Interviewer: The target is an HNH domain-containing protein from Corynebacterium: MGRRKKMPVEVARVVGDRAAGRCEAMVFPVCTGGAEQLHHRKYRSRGGEHTVTNLVFICKACHDWAHAHPKESAEIGLSVHTWQEPGEVPVAYRGRPAVLDDAGGVTYSIMEG

The starting antibody Fv, numbered sequentially along each chain, is: VH: QVQLQESGPGLVKPSETLSLTCTVSGFSISDISWHWVRQAPGKGLEWLGVILLKGFTVYNTPFTSRLTISVDTSKNQFSLKLSSVTAADTAVYYCARRDSGGFAHWGQGTLVTVSS VL: EIVLTQSPDFQSVTPKEKVTITCRASQSVGTNLHWYQQKPDQSPKLLIKHASTLLSGIPSRFSGSGSGTDFTLTINSLEAEDAATYYCQQSFRRIKTFGQGTKLEIK

Predicted structure:
């Protein structure tokens, strides 16, 4: 049965550990620095799940910015489309493009130039 | 409604480059990530790699020096090149797409034989 | 690399029996584990995603359970058409891996 689940304690712990108290977005110039709110990159209303790759722990200012700027948020991977896998969409992770995994890893992949 | 179809030569000589194309229909290739998986005859499934959005690639460790995955958006295709092949690279090659976590969409597969 | 080890490798089964296939991960994958069925000369078919979520159109005799390192695929009353090879697969890390496969044959 496909019942919706609440935020798993383990997922919240891994995201919290990954953030280490600092905003994971750091949107210039709005960022206030602290990890304050869990942001779903794919919104729950669009089928987004409570997964480590779908969550970033960001300051309120960055969170408000992401909601106010949907096009720019999608360009930098702070939001993702319904047909996308969050772990396969790069995010500007503290100003650097990165791919997240569900183990809490952050990979700064180098693009072939 | 997404359809995936692999194409390319079925026979490749040792030391040459294996080159395959996956043609995608029913969906635009530029907005999603695309995977390659292979299966040697009588063996299990082996994930090769993926091309992500914005040209990021992730390759399985044994293939990092030999594998290139690329996209041609004008043809709605993505491609695999595997250099310096040996008989161990003989396999059925599948293109695949994830949907909500799992590989829900697969091509029909194409056998590539590496033989002199 | 996360290694997935299935058990058994092979099982000969009688129709109507309950069949259990296990998948053990070398490290925790949470619930980010999926099950596939593959019949000869066919592409793999996704049966179960995220350990326990049955895909639309898959018969209810299939079920999955587990989290962390130990996962189980169960076929409650085997039918002849279920003769196939079954694979588990994790997407917990950026490099995806499959189990080695479990082949089910009908006696």
């Amino acid at each position: 049965m496909g019942r919706r689940k609440k935020m798993p304690v383990e997922v919240a712990r891994v995201v919290g550990d990954r953030a280490a108290g600092r905003c994971e977005a750091m949107v210039f110039p709005v960022c206030t620095g602290g990890a304050e709110q869990l942001h779903h990159r794919k919104y729950r209303s669009r089928g987004g799940e409570h997964t480590v790759t779908n969550l970033v722990f960001i300051c309120k200012a960055c969170h408000d910015w992401a909601h106010a700027h949907p096009k720019e948020s999608a360009e930098i991977g702070l939001s993702v489309h319904t047909w996308q896998e969050p772990g396969e969409v790069p995010v500007a992770y503290r100003g650097r493009p990165a791919v997240l995994d569900d183990a809490g890893g952050v990979t700064y992949s180098i693009m072939e130039g | 409604q997404v359809q995936l179809q692999e194409s390319g030569p079925g026979l490749v000589k040792p030391s040459e480059t294996l080159s395959l194309t996956c043609t995608v229909s029913g969906f635009s290739i530029s907005d999603i990530s695309w995977h390659w998986v292979r299966q040697a005859p009588g063996k299990g499934l082996e994930w090769l790699g993926v091309i992500l959005l914005k040209g990021f690639t992730v390759y399985n460790t044994p293939f990092t020096s030999r594998l290139t995955i690329s996209v041609d958006t004008s043809k709605n295709q993505f491609s695999l090149k595997l250099s310096s092949v040996t008989a161990a690279d003989t396999a059925v090659y599948y293109c695949a797409r994830r949907d909500s976590g799992g590989f829900a969409h697969w091509g029909q597969g194409t056998l590539v034989t590496v033989s002199s | 690399e996360i290694v997935l080890t299935q058990s058994p490798d092979f099982q000969s089964v009688t129709p109507k029996e309950k069949v259990t296939i296990t998948c053990r991960a070398s490290q925790s994958v949470g619930t980010n584990l999926h099950w596939y069925q593959q019949k000869p000369d066919q592409s793999p078919k996704l049966l179960i995603k995220h350990a326990s979520t049955l895909l639309s159109g898959i018969p209810s005799r299939f079920s999955g359970s587990g989290s962390g390192t130990d996962f189980t695929l169960t076929i409650n009353s085997l039918e002849a058409e279920d003769a196939a090879t079954y694979y588990c697969q994790q997407s917990f890390r950026r490099i995806k891996t499959f189990g080695q496969g479990t082949k089910l044959e009908i006696k």

Designer: Every structure and outcome here is predicted, and none is measured.

Interviewer: Is weaker binding predicted with asparagine in place of heavy Leu52 and isoleucine in place of heavy Gly55?

Designer: Yes, far weaker binding is predicted. Leu52 rests against target Glu88 and Val99, while Gly55 grazes target Met111. The variant has no reliable pose to explain the loss.

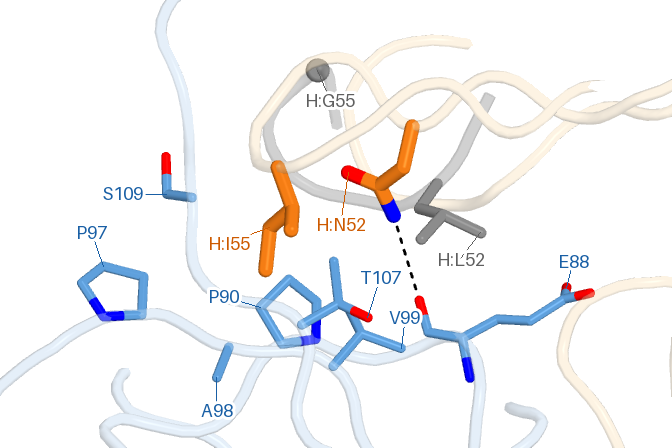
Asparagine and isoleucine (orange) in place of heavy Leu52 and Gly55 (gray), with target residues including Glu88 and Val99 (blue). In every panel, a dashed line is a polar contact in that particular model; the text counts only contacts that most of the models share.

Interviewer: Could lysine in place of heavy Ser33 cost some grip?

Designer: Yes, the predicted grip loosens greatly. Serine hydrogen-bonds to target Glu88's backbone. Lysine may fit poorly in this particular design, but its placement is too uncertain to tell.

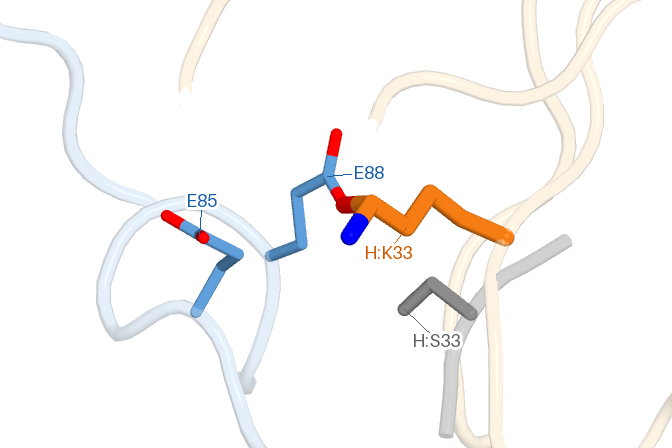
Lysine in place of heavy Ser33, with target Glu85 and Glu88.

Interviewer: Should tyrosine in place of heavy Arg98, with histidine in place of light Phe92, bind worse?

Designer: No, it is expected to bind better, and becomes the incumbent. Tyrosine gives up salt bridges to target Glu85 and Glu88, though it still touches Glu88. Histidine extends backbone pairing from target Asp102 to Ala103. Either mutation could be responsible.

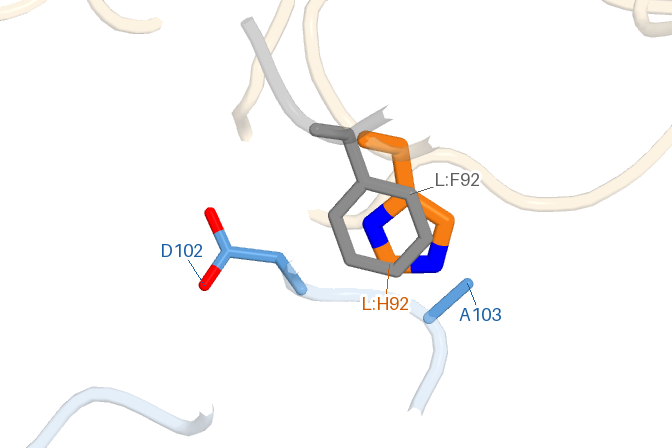
Histidine in place of light Phe92, with target Asp102 and Ala103.

Interviewer: Would arginine in place of light Ser91 mature affinity?

Designer: No, it erodes predicted affinity. Serine hardly reaches target Asp102, whereas arginine forms salt bridges with it and target Glu85. However, light Asn32 loses its hydrogen bond to Asp102, so the longer side chain may disturb its neighbours.

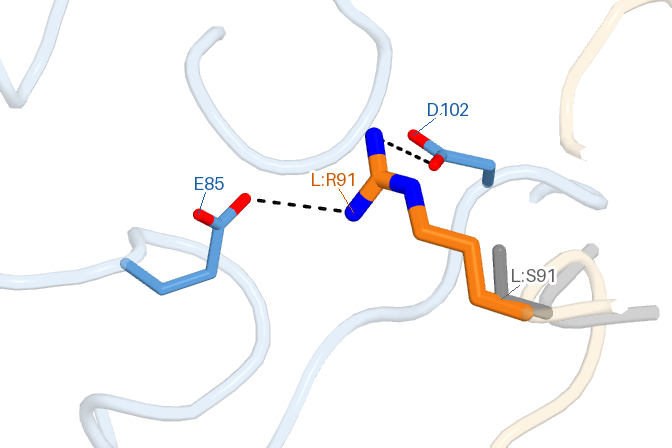
Arginine in place of light Ser91, with target Glu85 and Asp102.

Interviewer: Is binding enhanced by glutamine, isoleucine and aspartate in place of heavy Ser33, Val58 and Tyr98, respectively?

Designer: No, predicted binding is greatly diminished, with no dependable pose. Val58 normally touches target Thr107, and the other two meet target Glu88. Aspartate might repel that glutamate, but this step cannot isolate it.

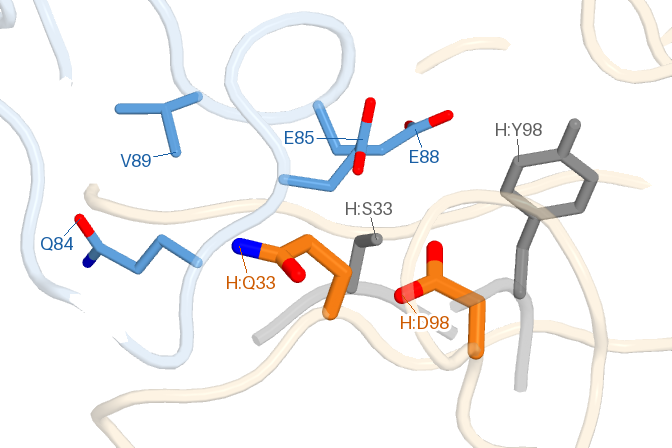
Glutamine and aspartate in place of heavy Ser33 and Tyr98, with target Glu85 and Glu88.

Interviewer: Would asparagine in place of heavy Phe56 help or hurt?

Designer: Hurt, by prediction. The CDR-H2 ring covers target Pro90, Pro97, Ala98, Val99, Tyr108 and Ser109. Asparagine keeps only Ser109, and its hydrogen bond there probably cannot repay the lost nonpolar packing.

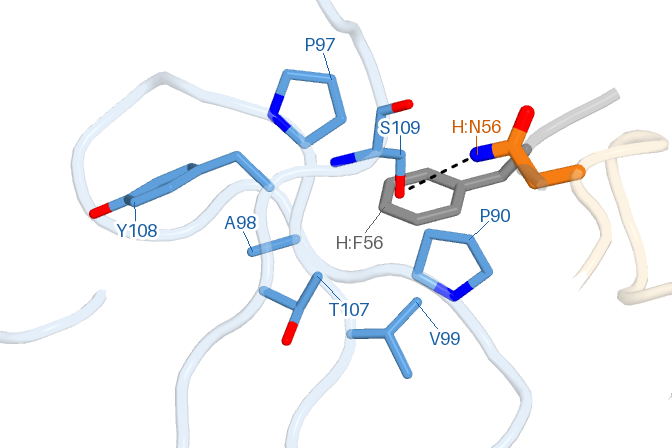
Asparagine in place of heavy Phe56, with target Pro90, Pro97, Val99 and Ser109.

Interviewer: Is weaker binding expected with arginine and aspartate in place of heavy Tyr98 and Ser100, plus phenylalanine in place of light His92?

Designer: Yes, weaker binding is expected. Arginine's salt bridges return and aspartate keeps serine's backbone bond to target Glu85, but backbone pairing with target Ala103 disappears. That loss, or an acid near Glu85, may account for it.

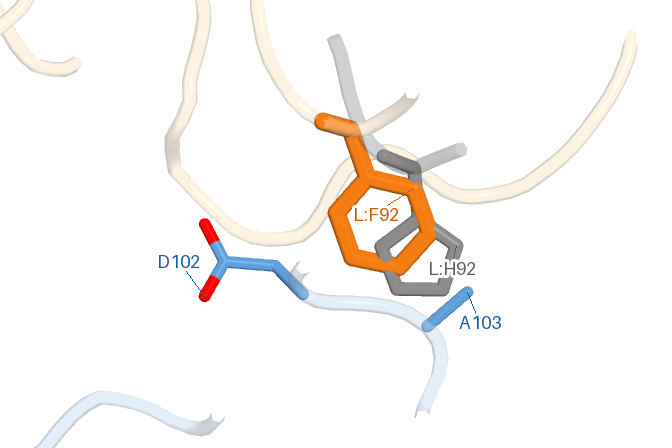
Phenylalanine in place of light His92, with target Asp102 and Ala103.

Interviewer: Could asparagine in place of heavy Leu52, with lysine in place of light Ser91, cost some grip?

Designer: Yes, the modelled grip loosens. Asparagine keeps target Pro90 but loses Glu88 and Val99. Lysine, like arginine earlier, gains a salt bridge to target Asp102 while light Asn32 loses its hydrogen bond. Both mutations may contribute.

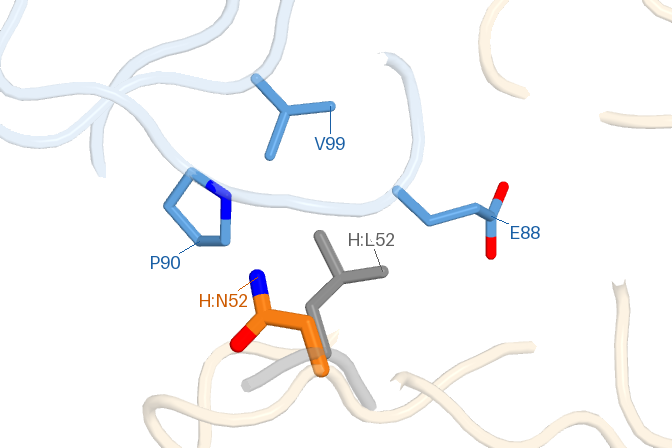
Asparagine in place of heavy Leu52, with target Glu88, Pro90 and Val99.

Interviewer: Should alanines in place of heavy Ser33 and Ser100, with lysine in place of light Arg94, bind worse?

Designer: No, binding is expected to roughly match the incumbent's. Target Glu88 loses Ser33's hydrogen bond and Arg94's salt bridge, but lysine bonds to target Thr107. Backbone bonds to target Glu85 and Asp101 survive, perhaps cushioning the change.

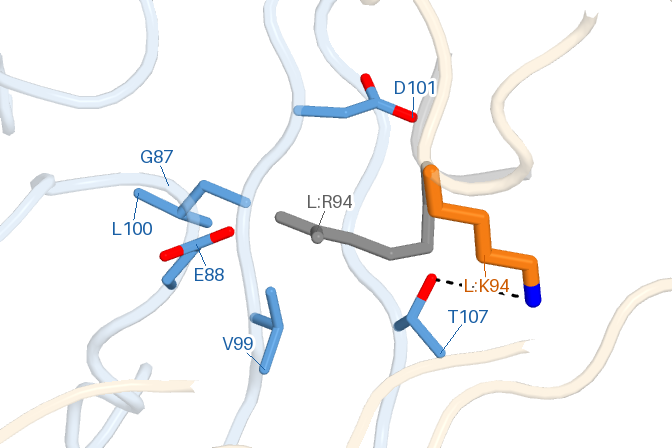
Lysine in place of light Arg94, with target Glu88, Asp101 and Thr107.

Interviewer: Would valine in place of heavy Ser33, with asparagine in place of light Arg94, mature affinity?

Designer: No, computed affinity stays flat. Valine still touches target Glu88, which loses several polar partners. Asparagine's hydrogen bonds to target Thr107 and the Val99 backbone may compensate.

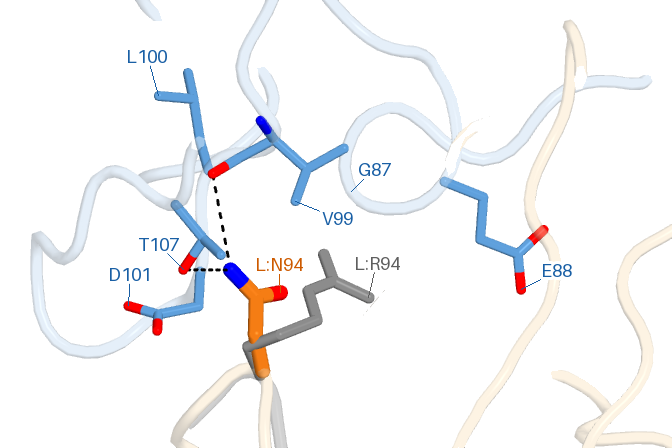
Asparagine in place of light Arg94, with target Glu88, Val99 and Thr107.

Interviewer: Is binding enhanced by phenylalanine and glycine in place of heavy Leu53 and Ser100?

Designer: No, predicted binding is essentially unaltered. Leucine's packing against target Val89 and serine's backbone bond to target Glu85 fade to glancing contacts, suggesting neither is essential.

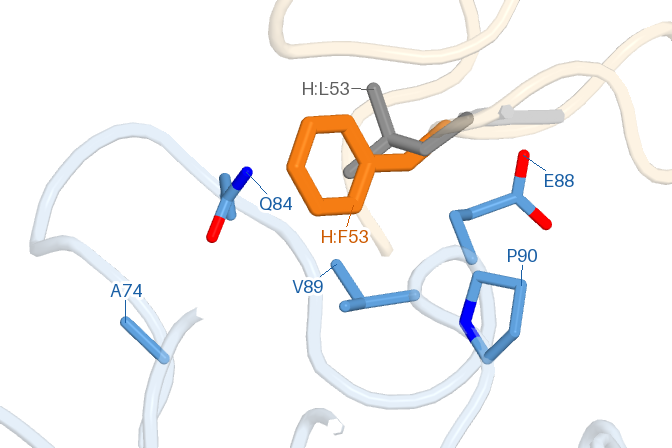
Phenylalanine in place of heavy Leu53, with target Val89 and Pro90.

Interviewer: Would lysine and arginine in place of heavy Ser33 and Lys54 help or hurt?

Designer: Neither, really, by prediction. Hydrogen bonds to target Glu88 and Glu75 go, while heavy Thr57 gains others with target Ser109 and Ile110. Lys33 is tolerated here, so its earlier penalty apparently depends on the surrounding residues.

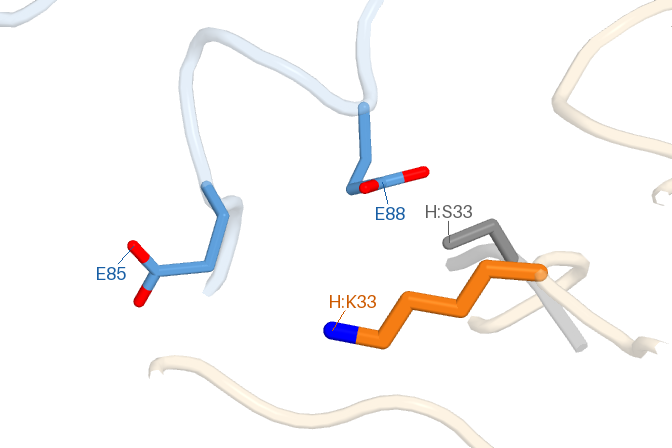
Lysine in place of heavy Ser33, with target Glu85 and Glu88.

Interviewer: Is weaker binding predicted with proline in place of heavy Leu53?

Designer: No, better binding is predicted, and this becomes the incumbent. Packing shifts from target Val89 to Pro90, and light Lys96 gains a salt bridge to target Glu88. Proline restricts the backbone and may hold CDR-H2 in a suitable shape.

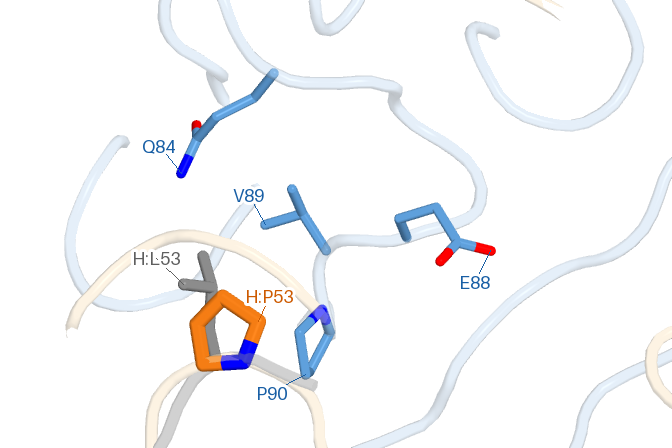
Proline in place of heavy Leu53, with target Glu88, Val89 and Pro90.

Interviewer: Could tyrosines in place of heavy His35 and light Ser91 cost some grip?

Designer: No, the predicted grip stays as before. Tyr35 preserves histidine's hydrogen bond to target Glu88, and Tyr91, like serine, only brushes target Asp102.

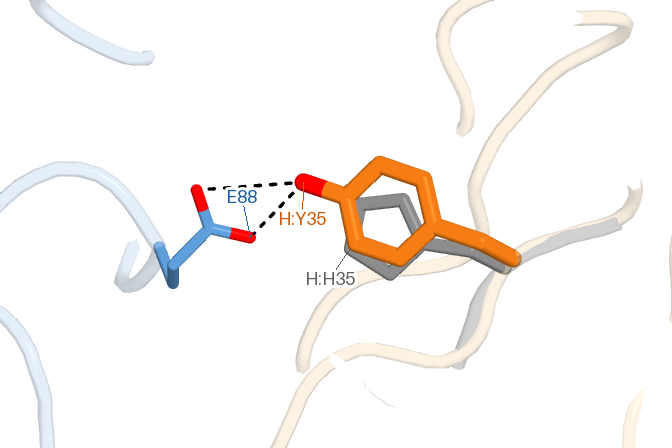
Tyrosine in place of heavy His35, with target Glu88.

Interviewer: Should arginine in place of heavy Tyr98, with methionine and isoleucine in place of light Leu55 and Arg94, bind worse?

Designer: No, it is expected to bind better, and becomes the incumbent. Heavy Arg98 regains its salt bridge to target Glu88 as those from light Arg94 and Lys96 vanish. Isoleucine keeps the backbone bond to target Asp101 and the packing against Val99, which may suit a nonpolar neighbour. Light position 55 makes no lasting contact either way. No single mutation can take the credit.

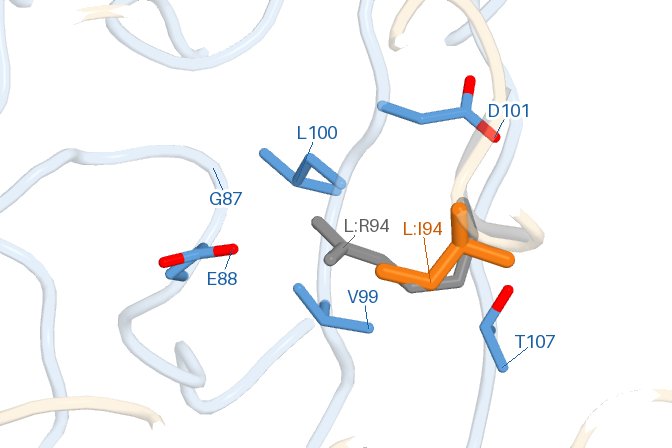
Isoleucine in place of light Arg94, with target Glu88, Val99 and Asp101.

Interviewer: Would asparagine and tyrosine in place of heavy Asp31 and Phe56, plus arginine in place of light Asn32, mature affinity?

Designer: No, they erode predicted affinity. Asn31 keeps the backbone bond to target Gln84, and Arg32 trades a hydrogen bond for a salt bridge with target Asp102. Tyrosine reaches target Met111 but leaves Ala98, Val99 and Tyr108, a plausible but unisolated cause.

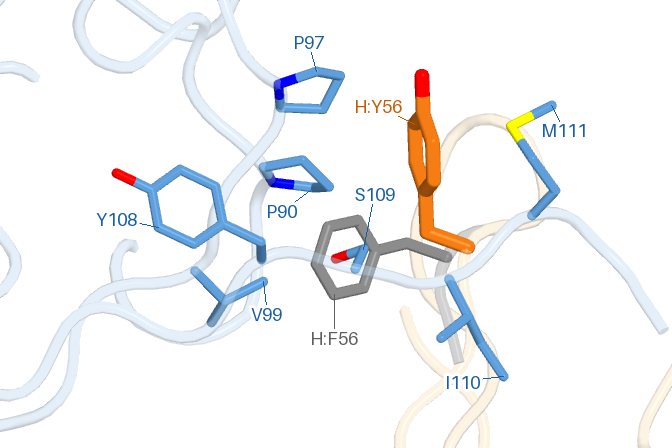
Tyrosine in place of heavy Phe56, with target Val99, Tyr108 and Met111.

Interviewer: Which design is best overall?

Designer: The one carrying heavy Pro53 and light Met55, His92 and Ile94, with heavy Arg98 restored. It is predicted to bind far better than the start: VH: QVQLQESGPGLVKPSETLSLTCTVSGFSISDISWHWVRQAPGKGLEWLGVILPKGFTVYNTPFTSRLTISVDTSKNQFSLKLSSVTAADTAVYYCARRDSGGFAHWGQGTLVTVSS VL: EIVLTQSPDFQSVTPKEKVTITCRASQSVGTNLHWYQQKPDQSPKLLIKHASTLMSGIPSRFSGSGSGTDFTLTINSLEAEDAATYYCQQSHRIIKTFGQGTKLEIK

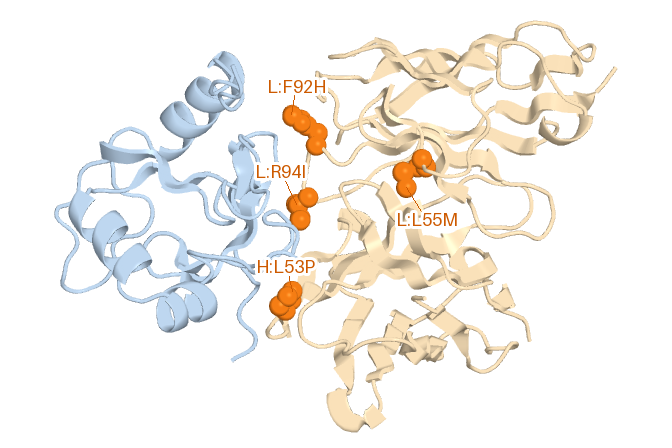
The final complex, with the target pale blue, the binder pale orange and side chains that differ from the start as orange spheres.

Interviewer: What does this target want from a binder?

Designer: The predictions favor nonpolar cover around target Pro90 and Val99, from heavy Leu52, Pro53 and Phe56 and probably light Ile94. In the favored design, heavy Ser33, His35 and Arg98 give target Glu88 polar partners, though each can vary in some combinations. Light Asn32 hydrogen-bonds to target Asp102, while the backbones of light His92 and Ile94 engage target Asp101 through Ala103.

The predictions disfavor asparagine at heavy 56 and, on evidence from combined mutations, at heavy 52. Long cations at light 91 and acids at heavy 98 or 100 also appear only in designs predicted to weaken. Extra salt bridges alone do not promise improvement when existing packing and hydrogen bonds are lost.